Editing a minibinder against a clostridial carbohydrate-binding module

We start with a 93-residue minibinder that lays its first and third helices against its target, a carbohydrate binding module family 25 domain-containing protein from Clostridia. All the structures and binding outcomes here are computational estimates, and none has been measured.

The starting design: DDDDDNGTVTDAQLDRALQAVRALQQAVKEAQAKGGRFSRADVREIRRLARDVERRLARLQRNVGNATKTQRRRLKVLSINFEGAMEILAANQ

The target: MYQLSNQGIRLDPMPDQVGEKCRITYEGLLKQCGADQVYLHCGFGSSWNNVQDLPMYNTANGCTCDVTMAQDGLFNFCFKDSANNWDNNNGSNWSFTIKR

Modelled complex:
Amino acid sequence: MYQLSNQGIRLDPMPDQVGEKCRITYEGLLKQCGADQVYLHCGFGSSWNNVQDLPMYNTANGCTCDVTMAQDGLFNFCFKDSANNWDNNNGSNWSFTIKR
Amino acid sequence: DDDDDNGTVTDAQLDRALQAVRALQQAVKEAQAKGGRFSRADVREIRRLARDVERRLARLQRNVGNATKTQRRRLKVLSINFEGAMEILAANQ
């Protein structure tokens, strides 16, 4: 388990290699402000290739989804809700390098 | 390009405030990528964008009594994102 605890994000396991499934749990800004549906907005590379909005299912204190590391290079993500609100780490987003 | 203060809150006004916040966030990100303290030129540009965001959010906040629950949530999130960008500026100028 890897935590970005000051931001309400947990990754289990930390994304590292192509083919790995990562469970991302979120209890940050959007949930704190009352969002009922949060999406993991994610993509690969500096240009965010293969962008997806994966619905996250609610849990007791946040929401969660599973994502597979389908491509090597940067895995980038942030969060959006159904009302066009975003939690994007003040514009920097979050990125992990995925190895072959 | 400025939203008039006509006593309403609209999704279009919120969308424009979002774009202003995103422009501010991008300028901060670009300044951070250079490393070290922000240059005078970067600080000036960030402050220009921040003033635009501030004006848009202030107008929306003055009229928040007319906003729907969803619009109020949007305004709250935009305000927090604005504050985050300003905290980064304060730490690096």
């Amino acid at each position: 388990m890897y935590q970005l605890s000051n931001q309400g994000i947990r990754l289990d396991p930390m994304p590292d290699q192509v083919g790995e499934k990562c469970r991302i749990t979120y209890e940050g800004l959007l949930k704190q402000c009352g969002a009922d549906q949060v999406y993991l907005h994610c993509g690969f590379g500096s240009s965010w290739n293969n962008v997806q909005d994966l619905p996250m299912y609610n849990t007791a204190n946040g929401c969660t989804c599973d994502v597979t590391m389908a491509q090597d290079g940067l895995f980038n993500f942030c969060f959006k809700d159904s009302a066009n609100n975003w939690d994007n780490n003040n514009g920097s987003n979050w990125s992990f390098t995925i190895k072959r | 390009d400025d939203d008039d203060d006509n006593g309403t809150v609209t999704d279009a006004q919120l969308d424009r405030a979002l774009q202003a916040v995103r422009a501010l966030q991008q300028a901060v990100k670009e300044a951070q990528a250079k490393g070290g303290r922000f240059s005078r030129a970067d600080v000036r540009e960030i402050r220009r964008l921040a003033r635009d965001v501030e004006r848009r959010l202030a107008r929306l906040q003055r009229n928040v009594g007319n906003a729907t629950k969803t619009q109020r949530r949007r305004l709250k999130v935009l305000s927090i994102n604005f504050e985050g960008a300003m905290e980064i500026l304060a730490a690096n100028q």

On the binder's first helix, Leu18 rests against target Trp86, while Gln25 hydrogen-bonds to target Asn88 and lies over Asn90 and Gly91. On its third helix, Arg73, Lys76, Val77 and Ile80 cover the target's Leu29, Leu30, Cys33 and Gly34. Binder Arg74 and Asn81 hydrogen-bond to the target's backbone, and binder Ile88 meets target Asn90. Each round is compared with the best design so far, which we call the parent.

We begin with lysine in place of Gln25 and tyrosine in place of Asn81, and predicted affinity is much lower. The original amides hydrogen-bond to target Asn88 and the backbone of Trp86, respectively. The variant cannot be placed reliably on the target, so disruption of those bonds is an inference, and we cannot single out either edit.

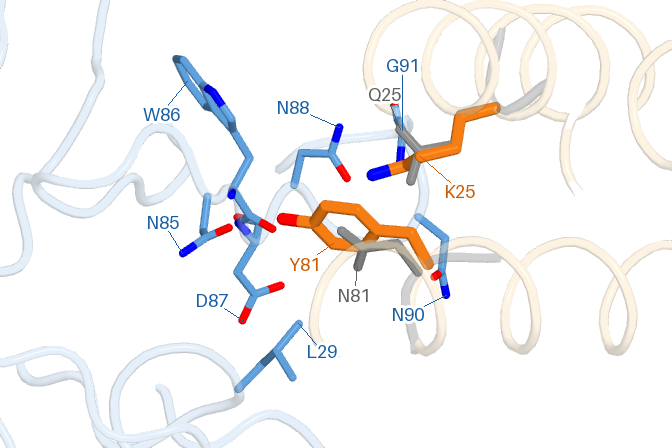
Lysine in place of Gln25 and tyrosine in place of Asn81, overlaid on the parent's pose near target Trp86, Asn88 and Asn90, with old side chains gray, new ones orange and target residues blue. Each close-up shows one of several predicted models, with close polar atoms joined by dashes; a bond that most other predictions lack is treated as absent in the text.

With tyrosine in place of Arg73, the design underperforms badly in silico. The arginine lies against target Cys33 and Gly34 and hydrogen-bonds to the glycine's backbone. The variant's position is uncertain, but a broad, rigid ring may fit poorly here.

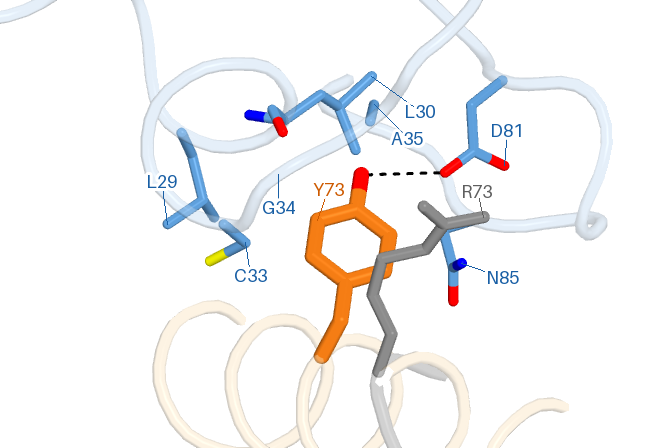
Tyrosine in place of Arg73, near target Cys33, Gly34 and Asn85.

Next come alanine in place of Val77 and arginine in place of Ile80, and predicted affinity is far lower. The valine touches target Leu30, Cys33 and Asn85, and the isoleucine touches Leu29. No dependable arrangement emerges for the variant. Shrinking one side chain or charging the other could each spoil this largely nonpolar patch.

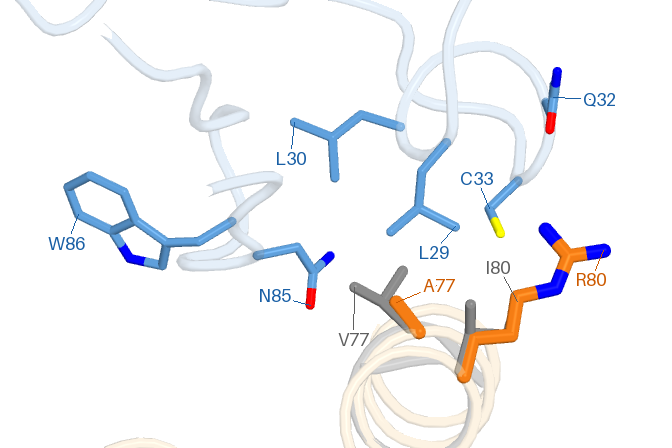
Alanine in place of Val77 and arginine in place of Ile80, overlaid on the parent's pose near target Leu29, Leu30 and Cys33.

Phenylalanine in place of Leu18, together with valine in place of Ile80, underperforms in silico. The original residues meet target Trp86 and Leu29, respectively, and the new contacts are unresolved. Both edits keep a hydrophobic side chain, which suggests that size or shape matters at one site at least.

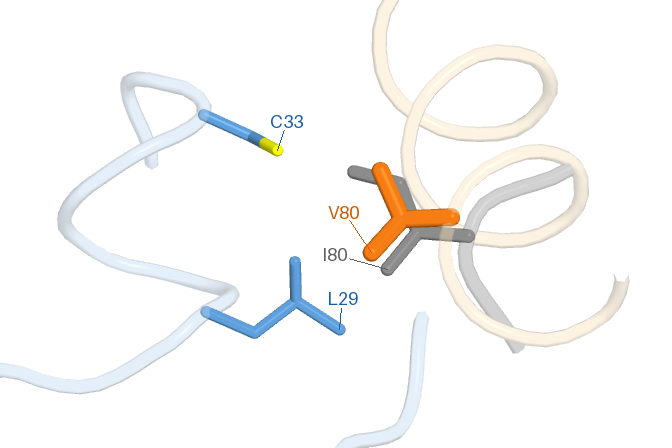
Valine in place of Ile80, near target Leu29 and Cys33.

With asparagine in place of Gln25 and glutamine in place of Asn81, predicted affinity is lower. Both amides survive, but one side chain is a carbon shorter and the other a carbon longer. The bonds to target Asn88 and Trp86 may need a particular reach, though we have no trustworthy model to show it.

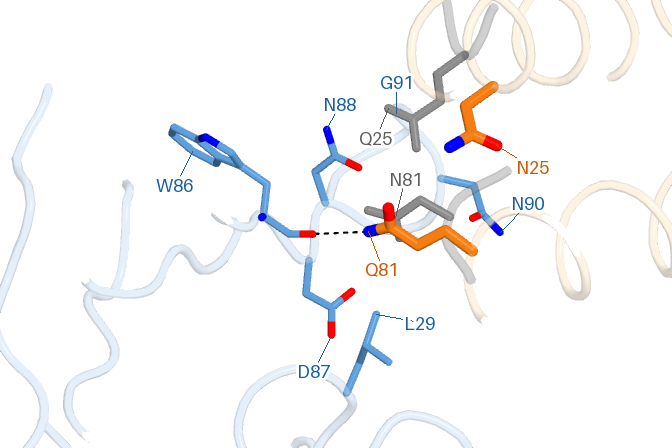
Asparagine in place of Gln25 and glutamine in place of Asn81, near target Trp86, Asn88 and Asn90.

Tyrosine in place of Arg22 underperforms the parent in silico. The arginine only grazes target Trp86, and the variant has no well-defined placement, so the contacts do not explain the loss.

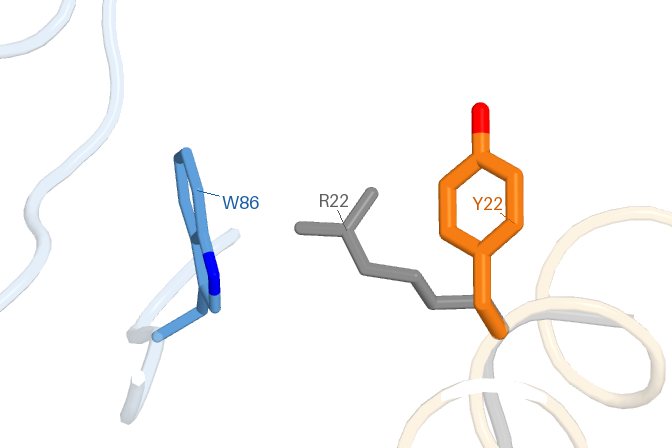
Tyrosine in place of Arg22, near target Trp86.

Glutamate in place of Gly84 gives lower predicted affinity. The glycine just brushes target Asn90. We cannot say where the glutamate ends up, but there may be little room for a charged side chain between the binder's helix and that loop.

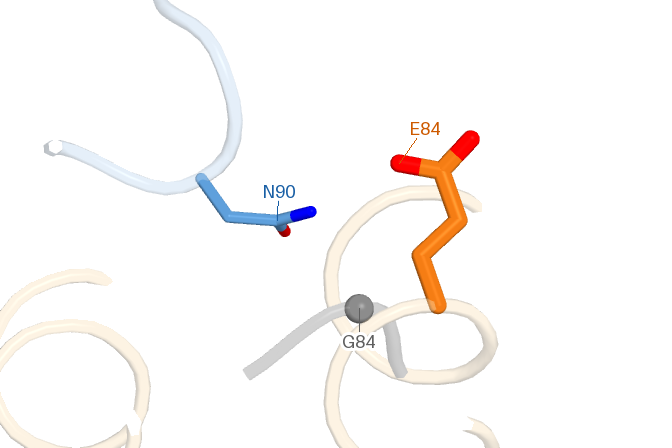
Glutamate in place of Gly84, near target Asn90.

The next round puts glutamine in place of Arg74, and predicted affinity is much lower. The arginine hydrogen-bonds to the backbone of target Ala83 and lies along Asn85. Glutamine, shorter and neutral, may be unable to do both, although its own contacts are unknown.

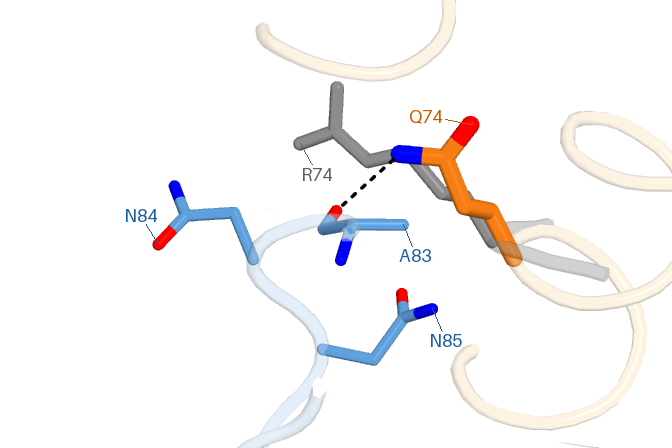
Glutamine in place of Arg74, near target Ala83, Asn84 and Asn85.

Lysine in place of Arg74 underperforms in silico, and the variant does not settle convincingly on the target. Positive charge alone seems insufficient. Arginine's reach and flat, hydrogen-bonding tip probably suit target Ala83 and Asn85.

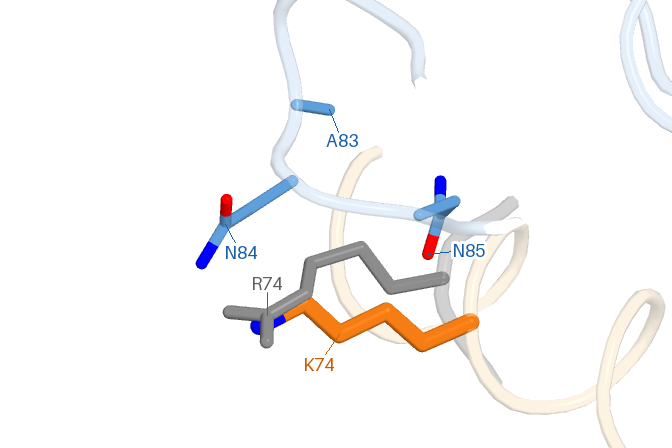
Lysine in place of Arg74, near target Ala83, Asn84 and Asn85.

With arginine in place of Gln25, predicted affinity is far lower. The glutamine fits against target Asn88, Asn90 and Gly91, and a longer, charged side chain may crowd that loop, though the variant's geometry is uncertain. The starting design is still our parent.

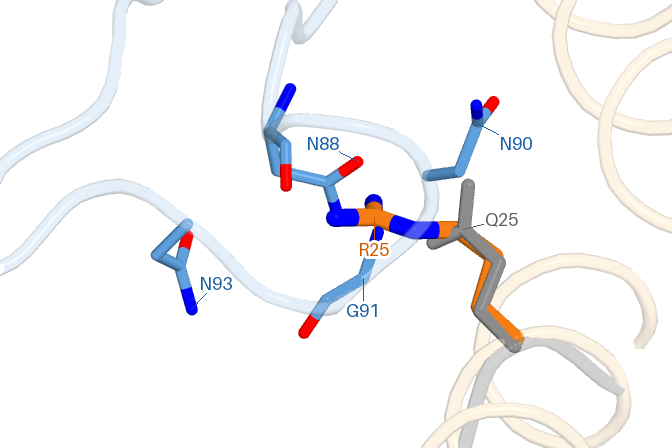
Arginine in place of Gln25, overlaid on the parent's pose near target Asn88, Asn90 and Gly91.

Asparagine in place of Lys29 gives higher predicted affinity. The lysine only skims target Gly91 and Ser92, whereas the asparagine hydrogen-bonds to the Gly91 backbone and to Ser92. A short amide on the first helix seems to engage this polar loop more closely, and the variant becomes the parent.

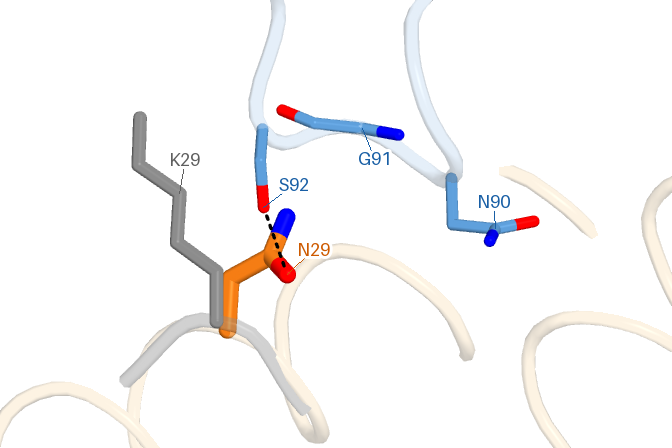
Asparagine in place of Lys29, near target Asn90, Gly91 and Ser92.

Isoleucine in place of Thr8, together with valine in place of Thr70, outperforms that parent in silico. Position 8, in a binder loop, has no lasting contact with the target before or after, and position 70 only brushes target Ala83 either way. The contacts explain neither the gain nor which edit supplies it. Both are carried forward.

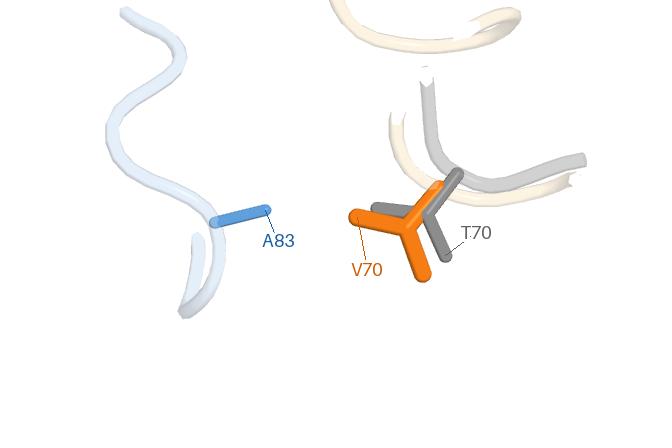
Valine in place of Thr70, near target Ala83.

With phenylalanine in place of Arg22, predicted affinity is much higher. In this parent the arginine makes no consistent contact, while the new ring sits against target Trp86. Two starting contacts missing from the parent's model also return, binder Leu18 against Trp86 and the bond from binder Gln25 to Asn88. Phenylalanine and leucine plausibly form a shared nonpolar surface for the tryptophan, steadying the first helix. We keep the edit.

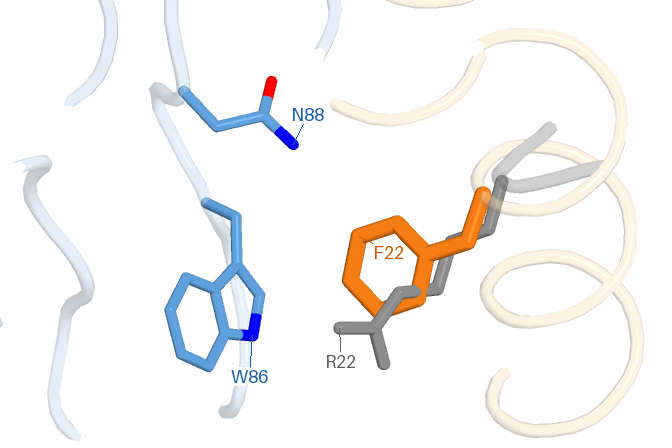
Phenylalanine in place of Arg22, near target Trp86 and Asn88.

Serine in place of Leu18 underperforms by a wide margin in silico. The small polar side chain gives up the contact with target Trp86, and binder Phe22 loses it too, although binder Arg74 gains contact with target Ala83. This supports the idea that the two hydrophobic residues work together.

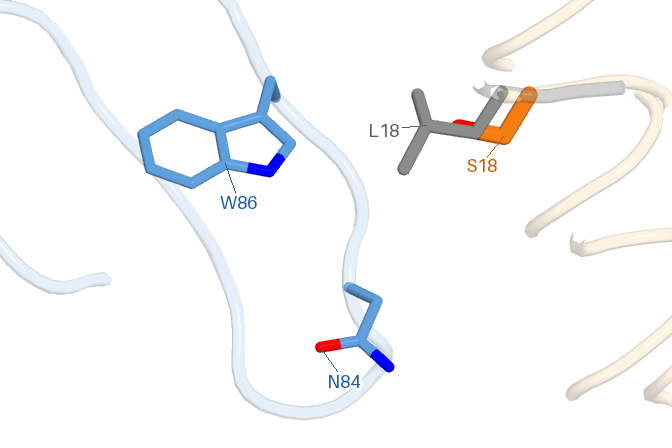
Serine in place of Leu18, near target Asn84 and Trp86.

For tyrosine in place of Phe22, predicted affinity is far lower. With just a hydroxyl added, the ring scarcely reaches target Trp86, binder Leu18 comes away from it, and binder Gln25 loses its bond to target Asn88. The hydroxyl may be hard to accommodate, which would also fit the earlier tyrosine result here.

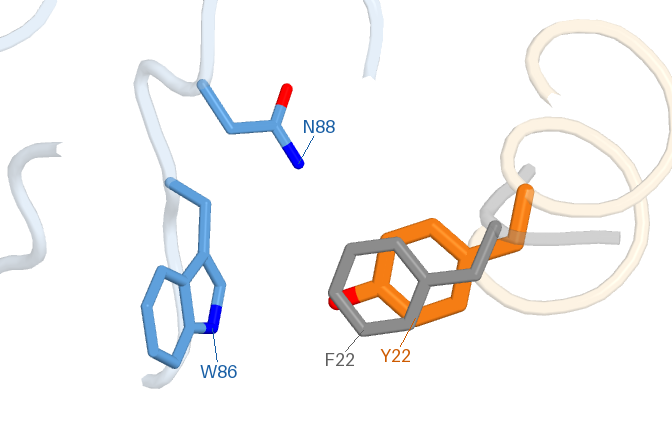
Tyrosine in place of Phe22, near target Trp86 and Asn88.

Leucine in place of Gln32 leaves predicted affinity about the same. Neither residue stays in touch with the target. Binder Asn29 trades its hydrogen bonds to target Gly91 and Ser92 for simple contact with Ser92, so those particular bonds may be dispensable. The parent stands.

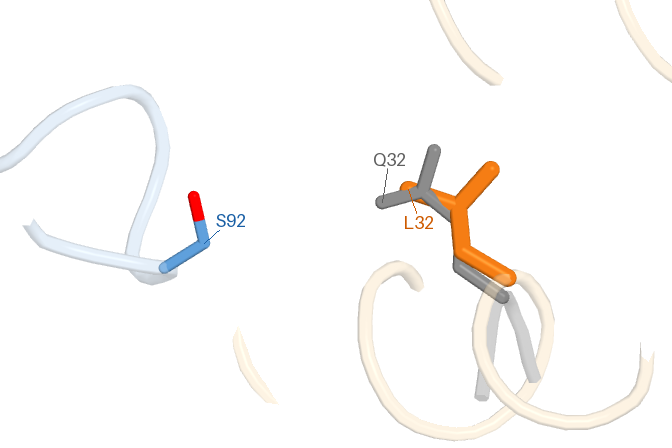
Leucine in place of Gln32, near target Ser92.

Threonine in place of Arg73 performs on a par with the parent in silico and is not kept. Here the arginine rests only on target Gly34, and the threonine lightly touches Cys33 and Asn85. The earlier loss with tyrosine may therefore reflect the ring more than the missing arginine, though the parents differ.

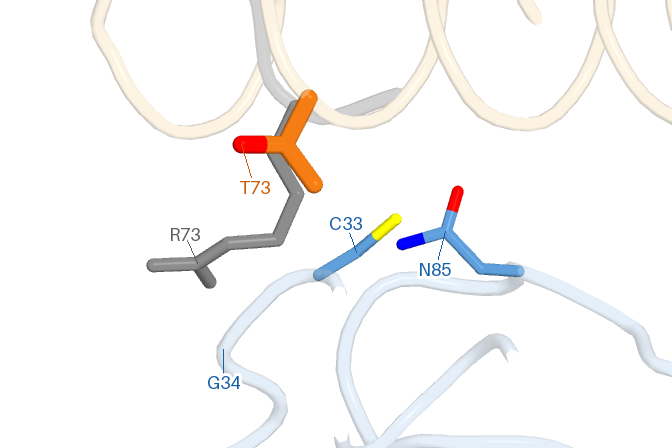
Threonine in place of Arg73, near target Cys33, Gly34 and Asn85.

With arginine in place of Asn29, predicted affinity is essentially unchanged. The asparagine hydrogen-bonds to target Ser92 and the backbone of Asn90 and Gly91. Arginine keeps the Gly91 bond and lies against Gly91 and Ser92. Both engage a loop that lysine only skimmed, which may matter more than length or charge. Asparagine stays.

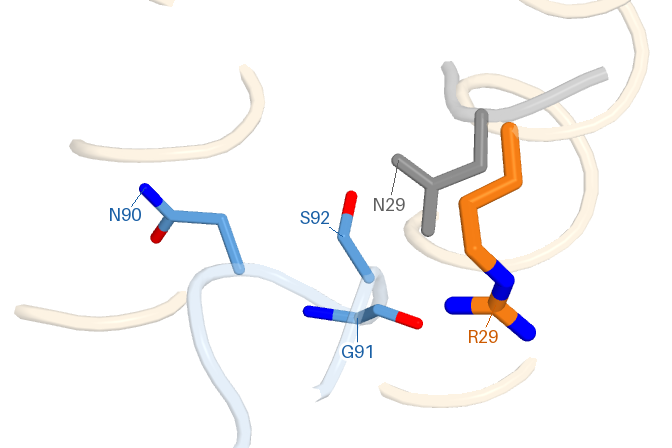
Arginine in place of Asn29, near target Asn90, Gly91 and Ser92.

The best design overall thus carries isoleucine in place of Thr8, phenylalanine in place of Arg22, asparagine in place of Lys29 and valine in place of Thr70. Its predicted affinity is much higher than the starting design's, and its interface is modelled with confidence.

The final design: DDDDDNGIVTDAQLDRALQAVFALQQAVNEAQAKGGRFSRADVREIRRLARDVERRLARLQRNVGNATKVQRRRLKVLSINFEGAMEILAANQ

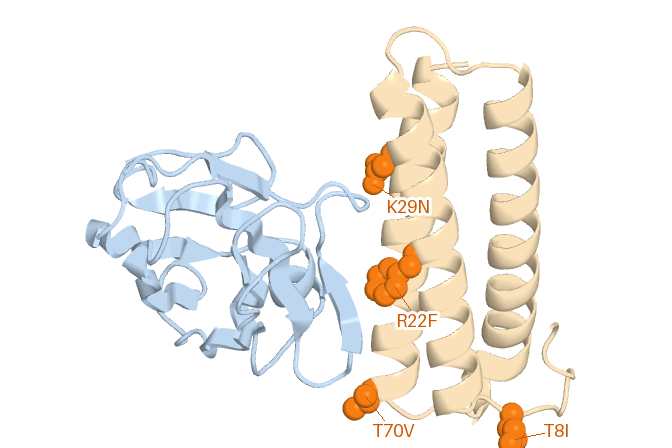
The whole final complex, with the target pale blue, the binder pale orange and the side chains that differ from the start as orange spheres.

So what does this target want from a binder? On the first helix, the predictions favor leucine at 18 and phenylalanine at 22 as a nonpolar pair against target Trp86. For the target loop from Asn88 to Ser92, they favor glutamine at 25 and a side chain at 29 that engages it closely, either asparagine or arginine.

On the third helix, they favor arginine at 74 for the backbone of target Ala83. They also support keeping hydrophobic Val77 and Ile80 by the target's helix and Asn81 by the backbone of target Trp86, although that evidence comes from paired edits. Binder Ile8 and Val70 are favored together for reasons the contacts do not reveal, and positions 32 and 73 allow some latitude. The predictions argue against serine at 18, tyrosine at 22 or 73, arginine at 25, lysine or glutamine at 74, and glutamate at 84.